Side-chain changes in a minibinder against a Spo0A domain protein

The starting design is a 68-residue minibinder with three helices, modelled against the sporulation initiation factor Spo0A C-terminal domain-containing protein of a Clostridiales bacterium. It rests on the target mainly through its first helix. All structures here are generated by a model, and the effects on binding are predicted from them rather than measured.

Target sequence: MNEKELFHMRKIIKLTLIKIGIRCDLIGFVYLCYAVELVILDPELSFHLCKELYVKIGEKFNVAKTSSIERSIRHAIDIAQVEKNFLILNEMFGSLLYSINDKPTSGELIRLVAEYYRLGLYKEQLKIN

Starting binder sequence: NLNLRPLSDEEWEALRQEPQAFVNESGELAAEYFREEGDEERLRALYEAFARGEFSREFEETRRETDQ

This is the structural model for those sequences.
Amino acid sequence: MNEKELFHMRKIIKLTLIKIGIRCDLIGFVYLCYAVELVILDPELSFHLCKELYVKIGEKFNVAKTSSIERSIRHAIDIAQVEKNFLILNEMFGSLLYSINDKPTSGELIRLVAEYYRLGLYKEQLKIN
Amino acid sequence: NLNLRPLSDEEWEALRQEPQAFVNESGELAAEYFREEGDEERLRALYEAFARGEFSREFEETRRETDQ
């Protein structure tokens, strides 16, 4: 993947998380952006959060404990749930993924955002380009 | 920072009419998205976070890491 394609992908990831309601002023937003990028490039990572995915995030951002990364991501998800439930994911995917009181796990959110990108759903739902 | 505070209604109205540019790419994207959606509540919260310096610290850390 060249630099232009990577820049475009990163912009889409950011806008997708913003649309979902993850606040971009939280460190968990930064971790989620990179986590989604890694999973788009290597989908197997989404099934090995503590062992592989979070280790890679920790290396990039100089974070020693993977538990700190998980807590930061969970915090971002919890804040988004308080302000807006995750029903928007049902609309984004056109299917019944979550009820009004549900929130995704960290892995679920990462995989859903990566899938949203892979399916090209952003092309009709986000004003990019 | 002792200078940071919530925006008054007058300050918010001024920023809504004449937005300040964010130095943080994610903040700029969020501001544009919220304006297009008409989500004034989230746009105001975004400017308050910017005024508290939170975006500046996060932006510097993220930029420094990517410039390695």

Along the binder's first helix, E25 forms a salt bridge with target K14, S26 lies against target C24, and L29 meets target K11, K14 and L15. Binder A30, Y33 and F34 gather around target I18, with Y33 also reaching target K19. Binder A49, in the second helix, and F55, in the third, both touch target D25. Like charges approach each other where binder R42 nears target K84 and binder E54 nears target D25. Each mutant is made from, and compared with, the best design so far, called the template.

The first mutant, G27I, replaces a first-helix glycine that grazes target C24. Predicted affinity falls, and the starting design remains the template. The isoleucine engages C24 no better, while the binder shifts, gaining contacts with target K14, K60 and F61 but losing that between its A49 and target D25. The branched side chain may be too bulky for the original seating.

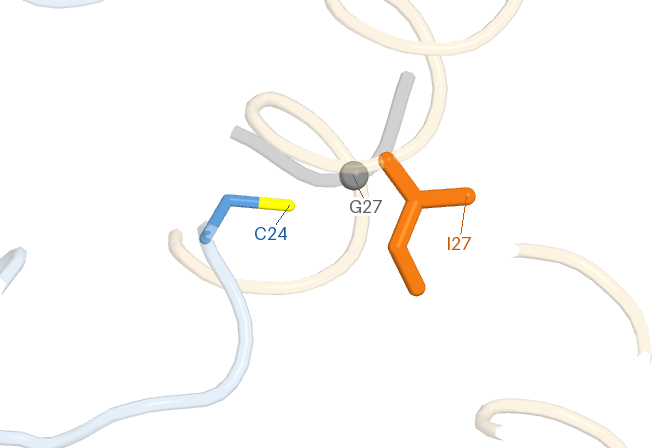
G27I beside target C24, with the old side chain in gray, the new one in orange and target residues in blue. Here and below, any dashes link polar atoms that lie close in one sampled model; a bond that most other predictions lack is treated as absent in the text.

In the third helix, E58V changes a glutamate that lightly brushes target D25, L26 and I27. This mutant ranks higher and becomes the template. The binder settles differently, and the valine has no lasting contact with the target, so the benefit plausibly comes from removing a negative charge near target D25.

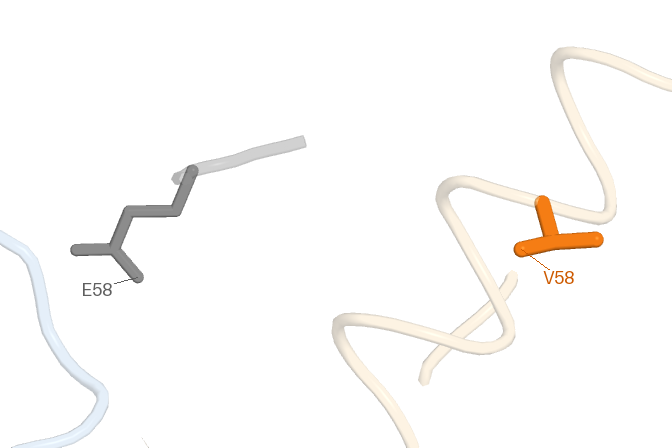
E58V, with the old binder laid onto the new pose and no target residue near enough to draw.

E25K/F50Y alters a first-helix glutamate that now only skims target F7 and K14, and a second-helix phenylalanine resting on target C24 and D25. The modelled interface deteriorates sharply. In the shifted complex the tyrosine holds no steady contact, and binder S26 leaves target C24. A lysine might repel target K14, or the added hydroxyl might fit poorly, but the effects cannot be separated.

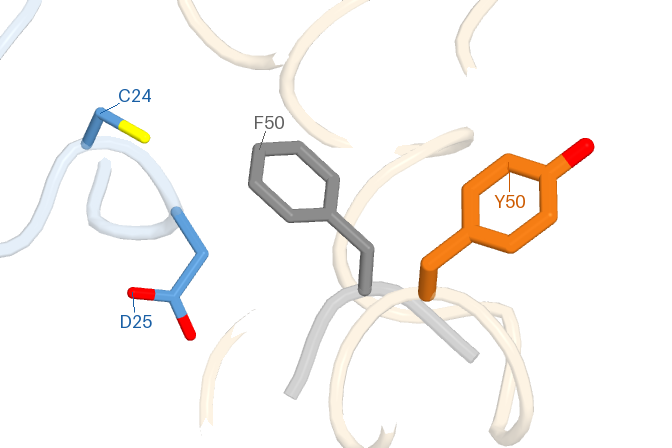
F50Y shown with target C24 and D25.

E25M/A49R changes the same lightly engaged glutamate, along with the second-helix alanine that sits against target D25. The mutant is expected to be a far weaker binder. It cannot be placed reliably on the target, so its contacts are unknown. Arginine may crowd a space suited to alanine, although the loss of E25, shared with the previous mutant, could also matter.

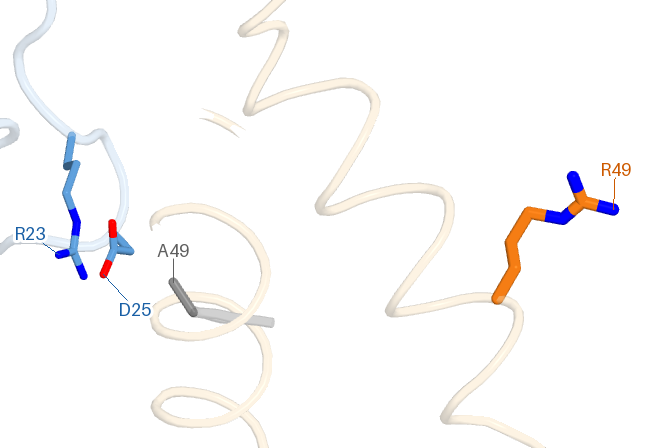
A49R laid onto the template's pose, with target R23 and D25.

V58Q/E60D changes two third-helix residues, neither in steady contact with the target. Predicted affinity rises greatly, and both changes enter the template. Q58 lies against target L26 and I27 and hydrogen-bonds to the I27 backbone, whereas D60 stays unengaged. The binder also shifts, bringing its N1 to target K65 and its L2 to target V55 and G58, and drawing its R42 away from target K84. The contacts suggest glutamine as the main contributor, though neither change is tested alone.

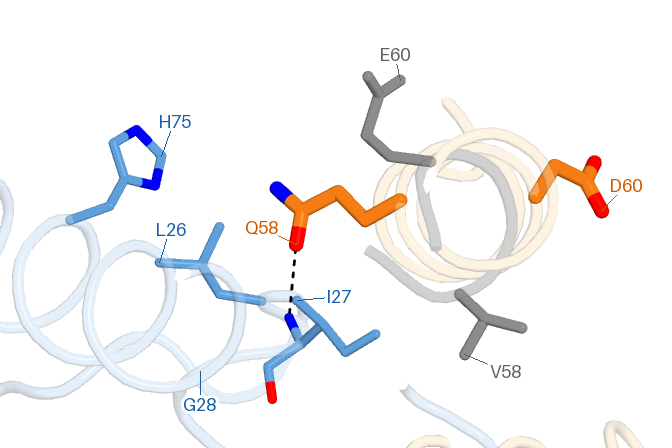
V58Q/E60D with target L26, I27, G28 and H75, the old binder laid onto the new pose.

A30D puts an aspartate in place of the first-helix alanine nestled against target I18. It comes out far behind in the prediction, with no dependable bound arrangement. A likely reason is that a carboxylate pressed against isoleucine gives up water without finding a polar partner.

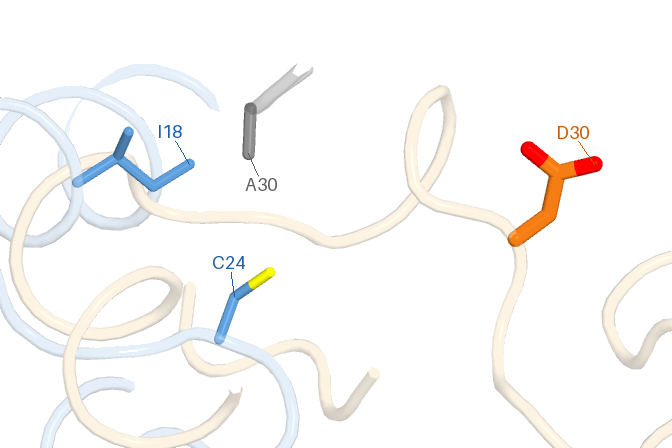
A30D laid onto the template's pose, near target I18 and C24.

P19Q replaces a first-helix proline in contact with target F61. The modelled interface improves, and this mutant becomes the template. Glutamine keeps the F61 contact, binder T62 gains target V63, and binder R42 returns near target K84. Binder L15 loses target N62, and the salt bridge from binder E18 to target K60 disappears. These mixed exchanges do not clearly explain the gain; glutamine may simply suit the helix better, since proline lacks a backbone amide hydrogen.

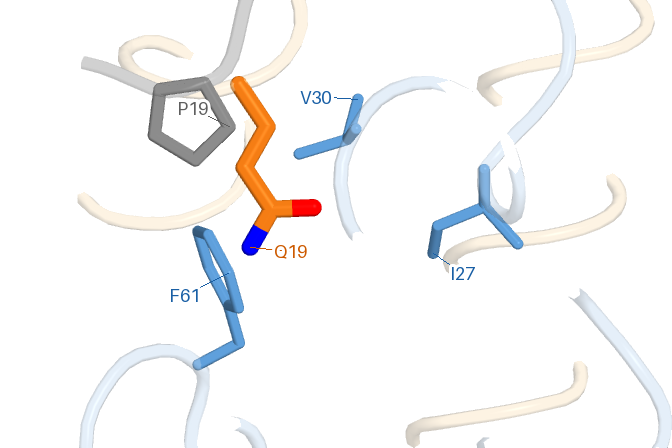
P19Q among target I27, V30 and F61.

R42H/E54W replaces the second-helix arginine lying against the like-charged target K84, and a third-helix glutamate at the fringe of target R23, D25 and L26. The pair ranks far lower. No trustworthy complex emerges, so contacts cannot identify the cause. The arginine's packing may be useful despite its charge, or tryptophan may be too large for its site.

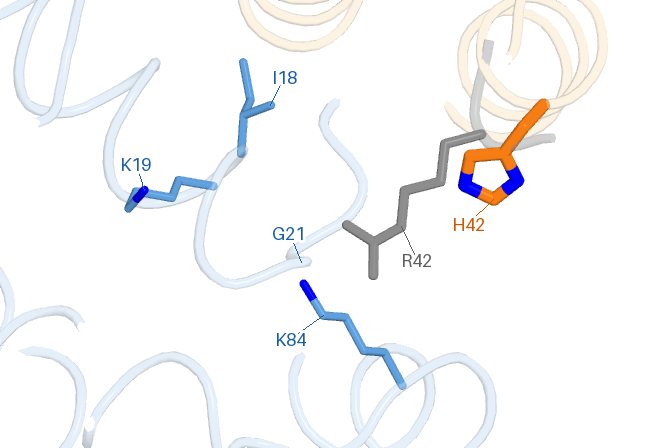
R42H laid onto the template's pose, with target I18, K19, G21 and K84.

W12N exchanges a first-helix tryptophan that leans on target N62 for a small amide. Predicted affinity is essentially unchanged, and the template is kept. The asparagine makes no steady contact, and binder T62 and T66 lose interactions with target V63 and N62, respectively. New hydrogen bonds from binder R63 to target N62 may compensate.

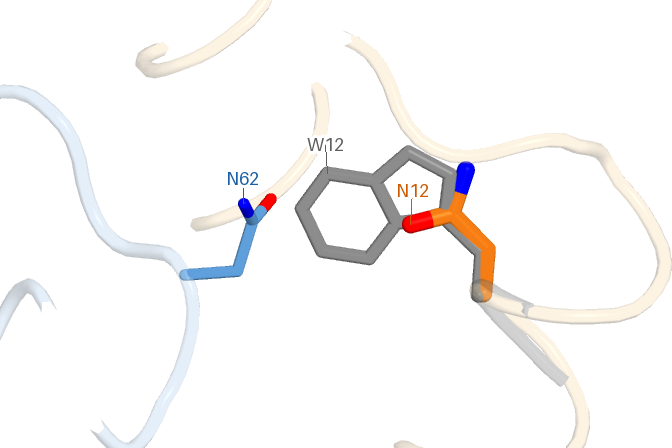
W12N next to target N62.

Q58T shortens the glutamine that touches target I27 and hydrogen-bonds to its backbone. The mutant ranks about level, so Q58 stays. Threonine preserves the packing without the bond. Binder E54 gains a salt bridge to target R23 and contact with L26 while nearing the like-charged D25, and binder F55 loses its backbone bond to that aspartate. The glutamine's hydrogen bond thus appears replaceable, at least when neighbours adjust.

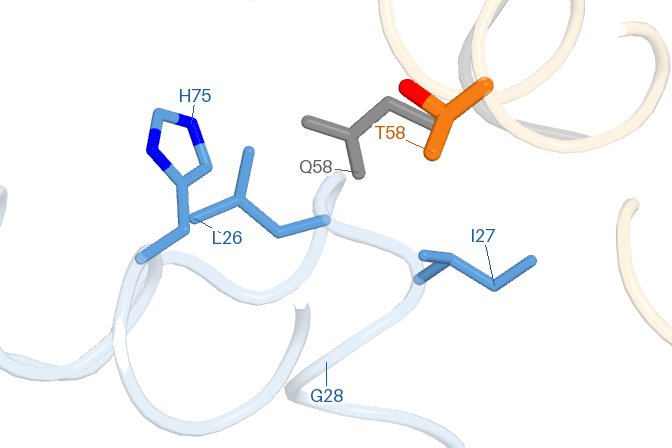
Q58T with target L26, I27, G28 and H75.

Near the end of the third helix, T66V removes the hydroxyl from a threonine that rests on target A64 and hydrogen-bonds to the backbone of target N62 and A64. The prediction scarcely moves, and the change is not adopted. Valine only skirts this target loop, and binder F59 loses contact with target I27. Such bonds may bring little net benefit where water can take their place.

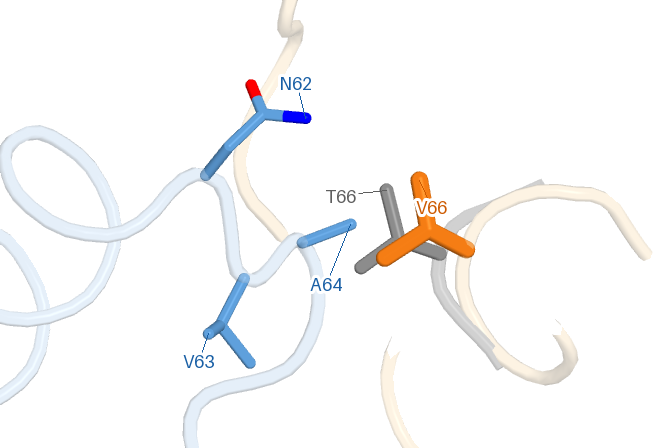
T66V alongside target N62, V63 and A64.

F55K replaces a third-helix phenylalanine that lies against target I27 and shares a backbone hydrogen bond with target D25. This mutant is expected to be a weaker binder. Lysine finds no stable partner, binder F59 and V23 lose target I27 and D25, respectively, and binder L2 trades target E59 for T66. Since Q58T loses the same backbone bond without evident cost, the missing aromatic packing is the likelier cause.

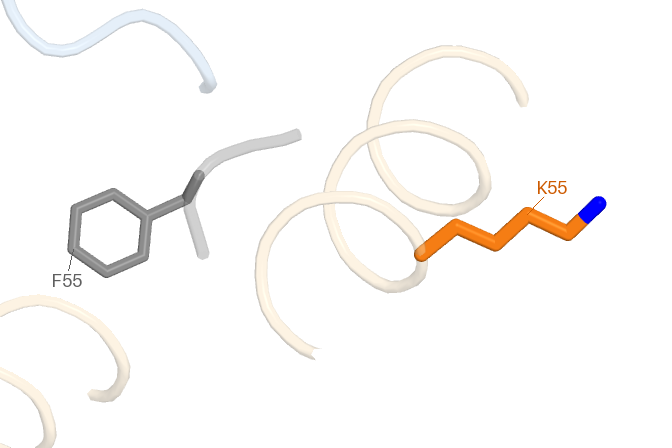
F55K, with the old binder laid onto the new pose and no target residue close enough to show.

Y33D changes the first-helix tyrosine that covers target I18 and K19. Predicted affinity falls steeply, and the binder has no reliable placement. Although aspartate could in principle pair with the lysine, this patch seems to need a broad ring over the isoleucine and the lysine's hydrocarbon stem, echoing the result of A30D.

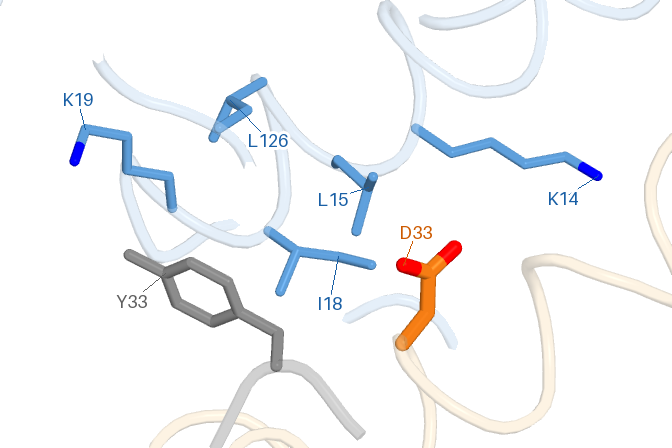
Y33D laid onto the template's pose, with target K14, L15, I18, K19 and L126.

Q19P/Q58E restores two starting residues, replacing the glutamine on target F61 and the glutamine bonded to the backbone of target I27. The modelled interface deteriorates markedly. Neither restored residue keeps a steady contact, and binder L2 leaves target V55, G58 and E59, though binder R42 gains a bond to the backbone of target E83. The result fits the earlier readings of proline in the helix and an acid near target D25, without showing how much each costs.

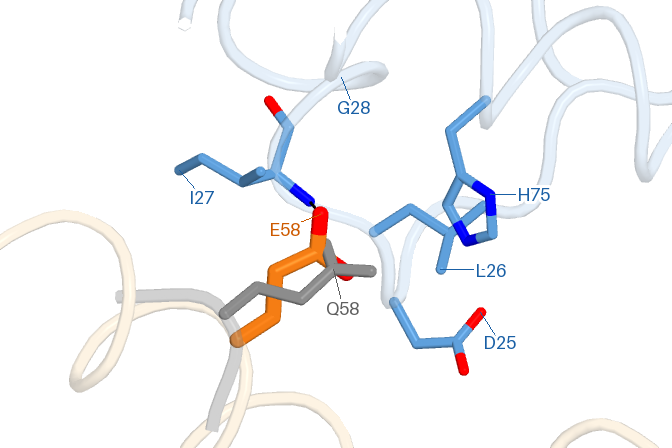
Q58E with target D25, L26, I27, G28 and H75.

Q17A trims a first-helix glutamine that has no persistent contact with the target. It comes out even in the prediction, leaving the template as it is. Alanine is equally unengaged, and both residues suit a helix, which probably explains the tolerance.

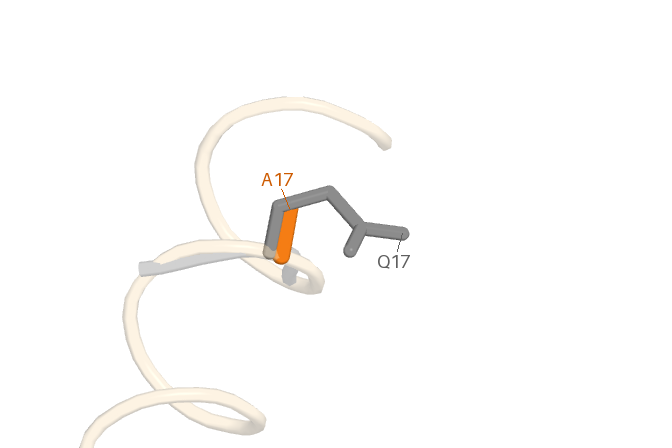
Q17A, with no target residue within drawing range.

E65F replaces a third-helix glutamate that hydrogen-bonds to target S68 and forms a salt bridge with target R71. Predicted affinity holds roughly steady, and the glutamate is retained. Phenylalanine loses both interactions and merely grazes target K65. The contacts do not account for this tolerance, though salt bridges exposed to water often contribute little.

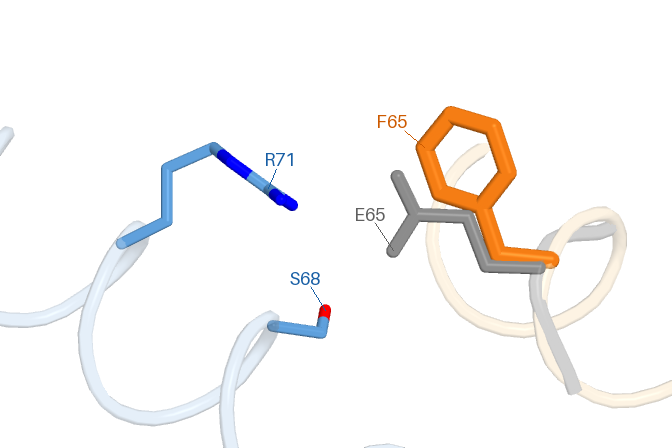
E65F near target S68 and R71.

N1Q/T66N changes the binder's first residue, in slight contact with target A64 and K65, and the threonine bonded to the backbone of target N62 and A64. The mutant ranks alongside the template and is not carried forward. Q1 sits more closely on target A64 and K65, N66 keeps the bonds and adds target V63, and binder E65 gains a backbone hydrogen bond with target K65. Extra contacts along this loop apparently add little.

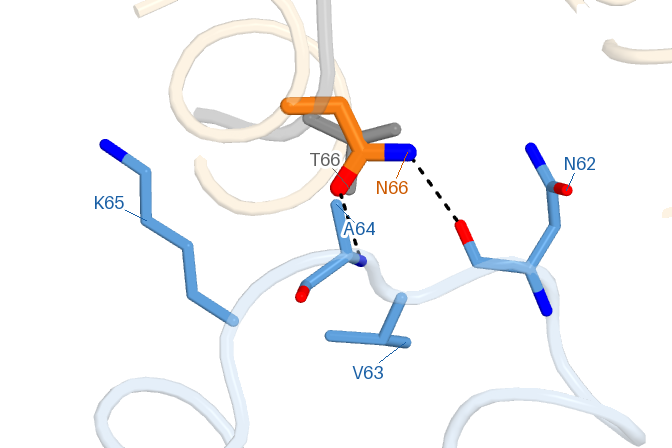
T66N with target N62, V63, A64 and K65.

T62I places a larger, nonpolar side chain where a third-helix threonine touches target V63. The modelled interface is about as good as before, so the template stands. Isoleucine reaches target S68 as well as V63, while binder T66 loses its bond to the backbone of target N62; the two effects may cancel.

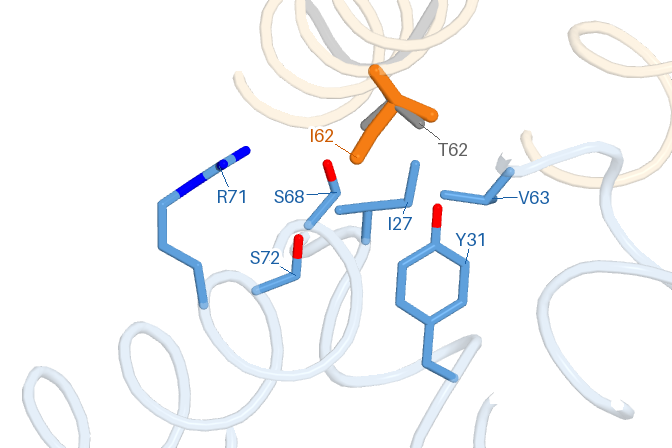
T62I among target I27, Y31, V63, S68, R71 and S72.

The best design overall carries P19Q/E58Q/E60D relative to the start, with position 58 having passed through valine. It is expected to be a far stronger binder than the starting design, and its interface is predicted with confidence.

Final binder sequence: NLNLRPLSDEEWEALRQEQQAFVNESGELAAEYFREEGDEERLRALYEAFARGEFSRQFDETRRETDQ

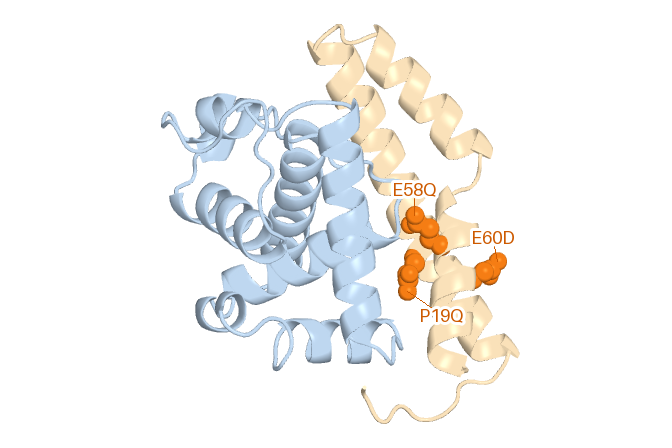
The final complex, with the target in pale blue, the binder in pale orange and the side chains that differ from the start as orange spheres.

The predictions favor a binder that covers target I18 and I27 with nonpolar surface. Around I18, this means a small residue at binder position 30 and an aromatic ring at 33, accompanied by F34. At I27, it means a hydrophobic side chain such as phenylalanine at binder position 55 and a neutral polar one, glutamine or threonine, at 58. Glutamine is preferred to proline at binder position 19, opposite target F61. Binder L2, F22 and L29 also pack broadly in the final model, although no mutant tests them.

The changes to avoid, on these predictions, are acids at binder positions 30, 33 and 58, lysine at 55 and isoleucine at 27. E25K/F50Y, E25M/A49R and R42H/E54W are strongly disfavored as pairs, with the individual changes unresolved. Binder positions 1, 12, 17, 62, 65 and 66 tolerate the replacements tried, which suggests that preserving the packing around target I18 and I27 matters more than adding contacts along the target loop from N62 to K65.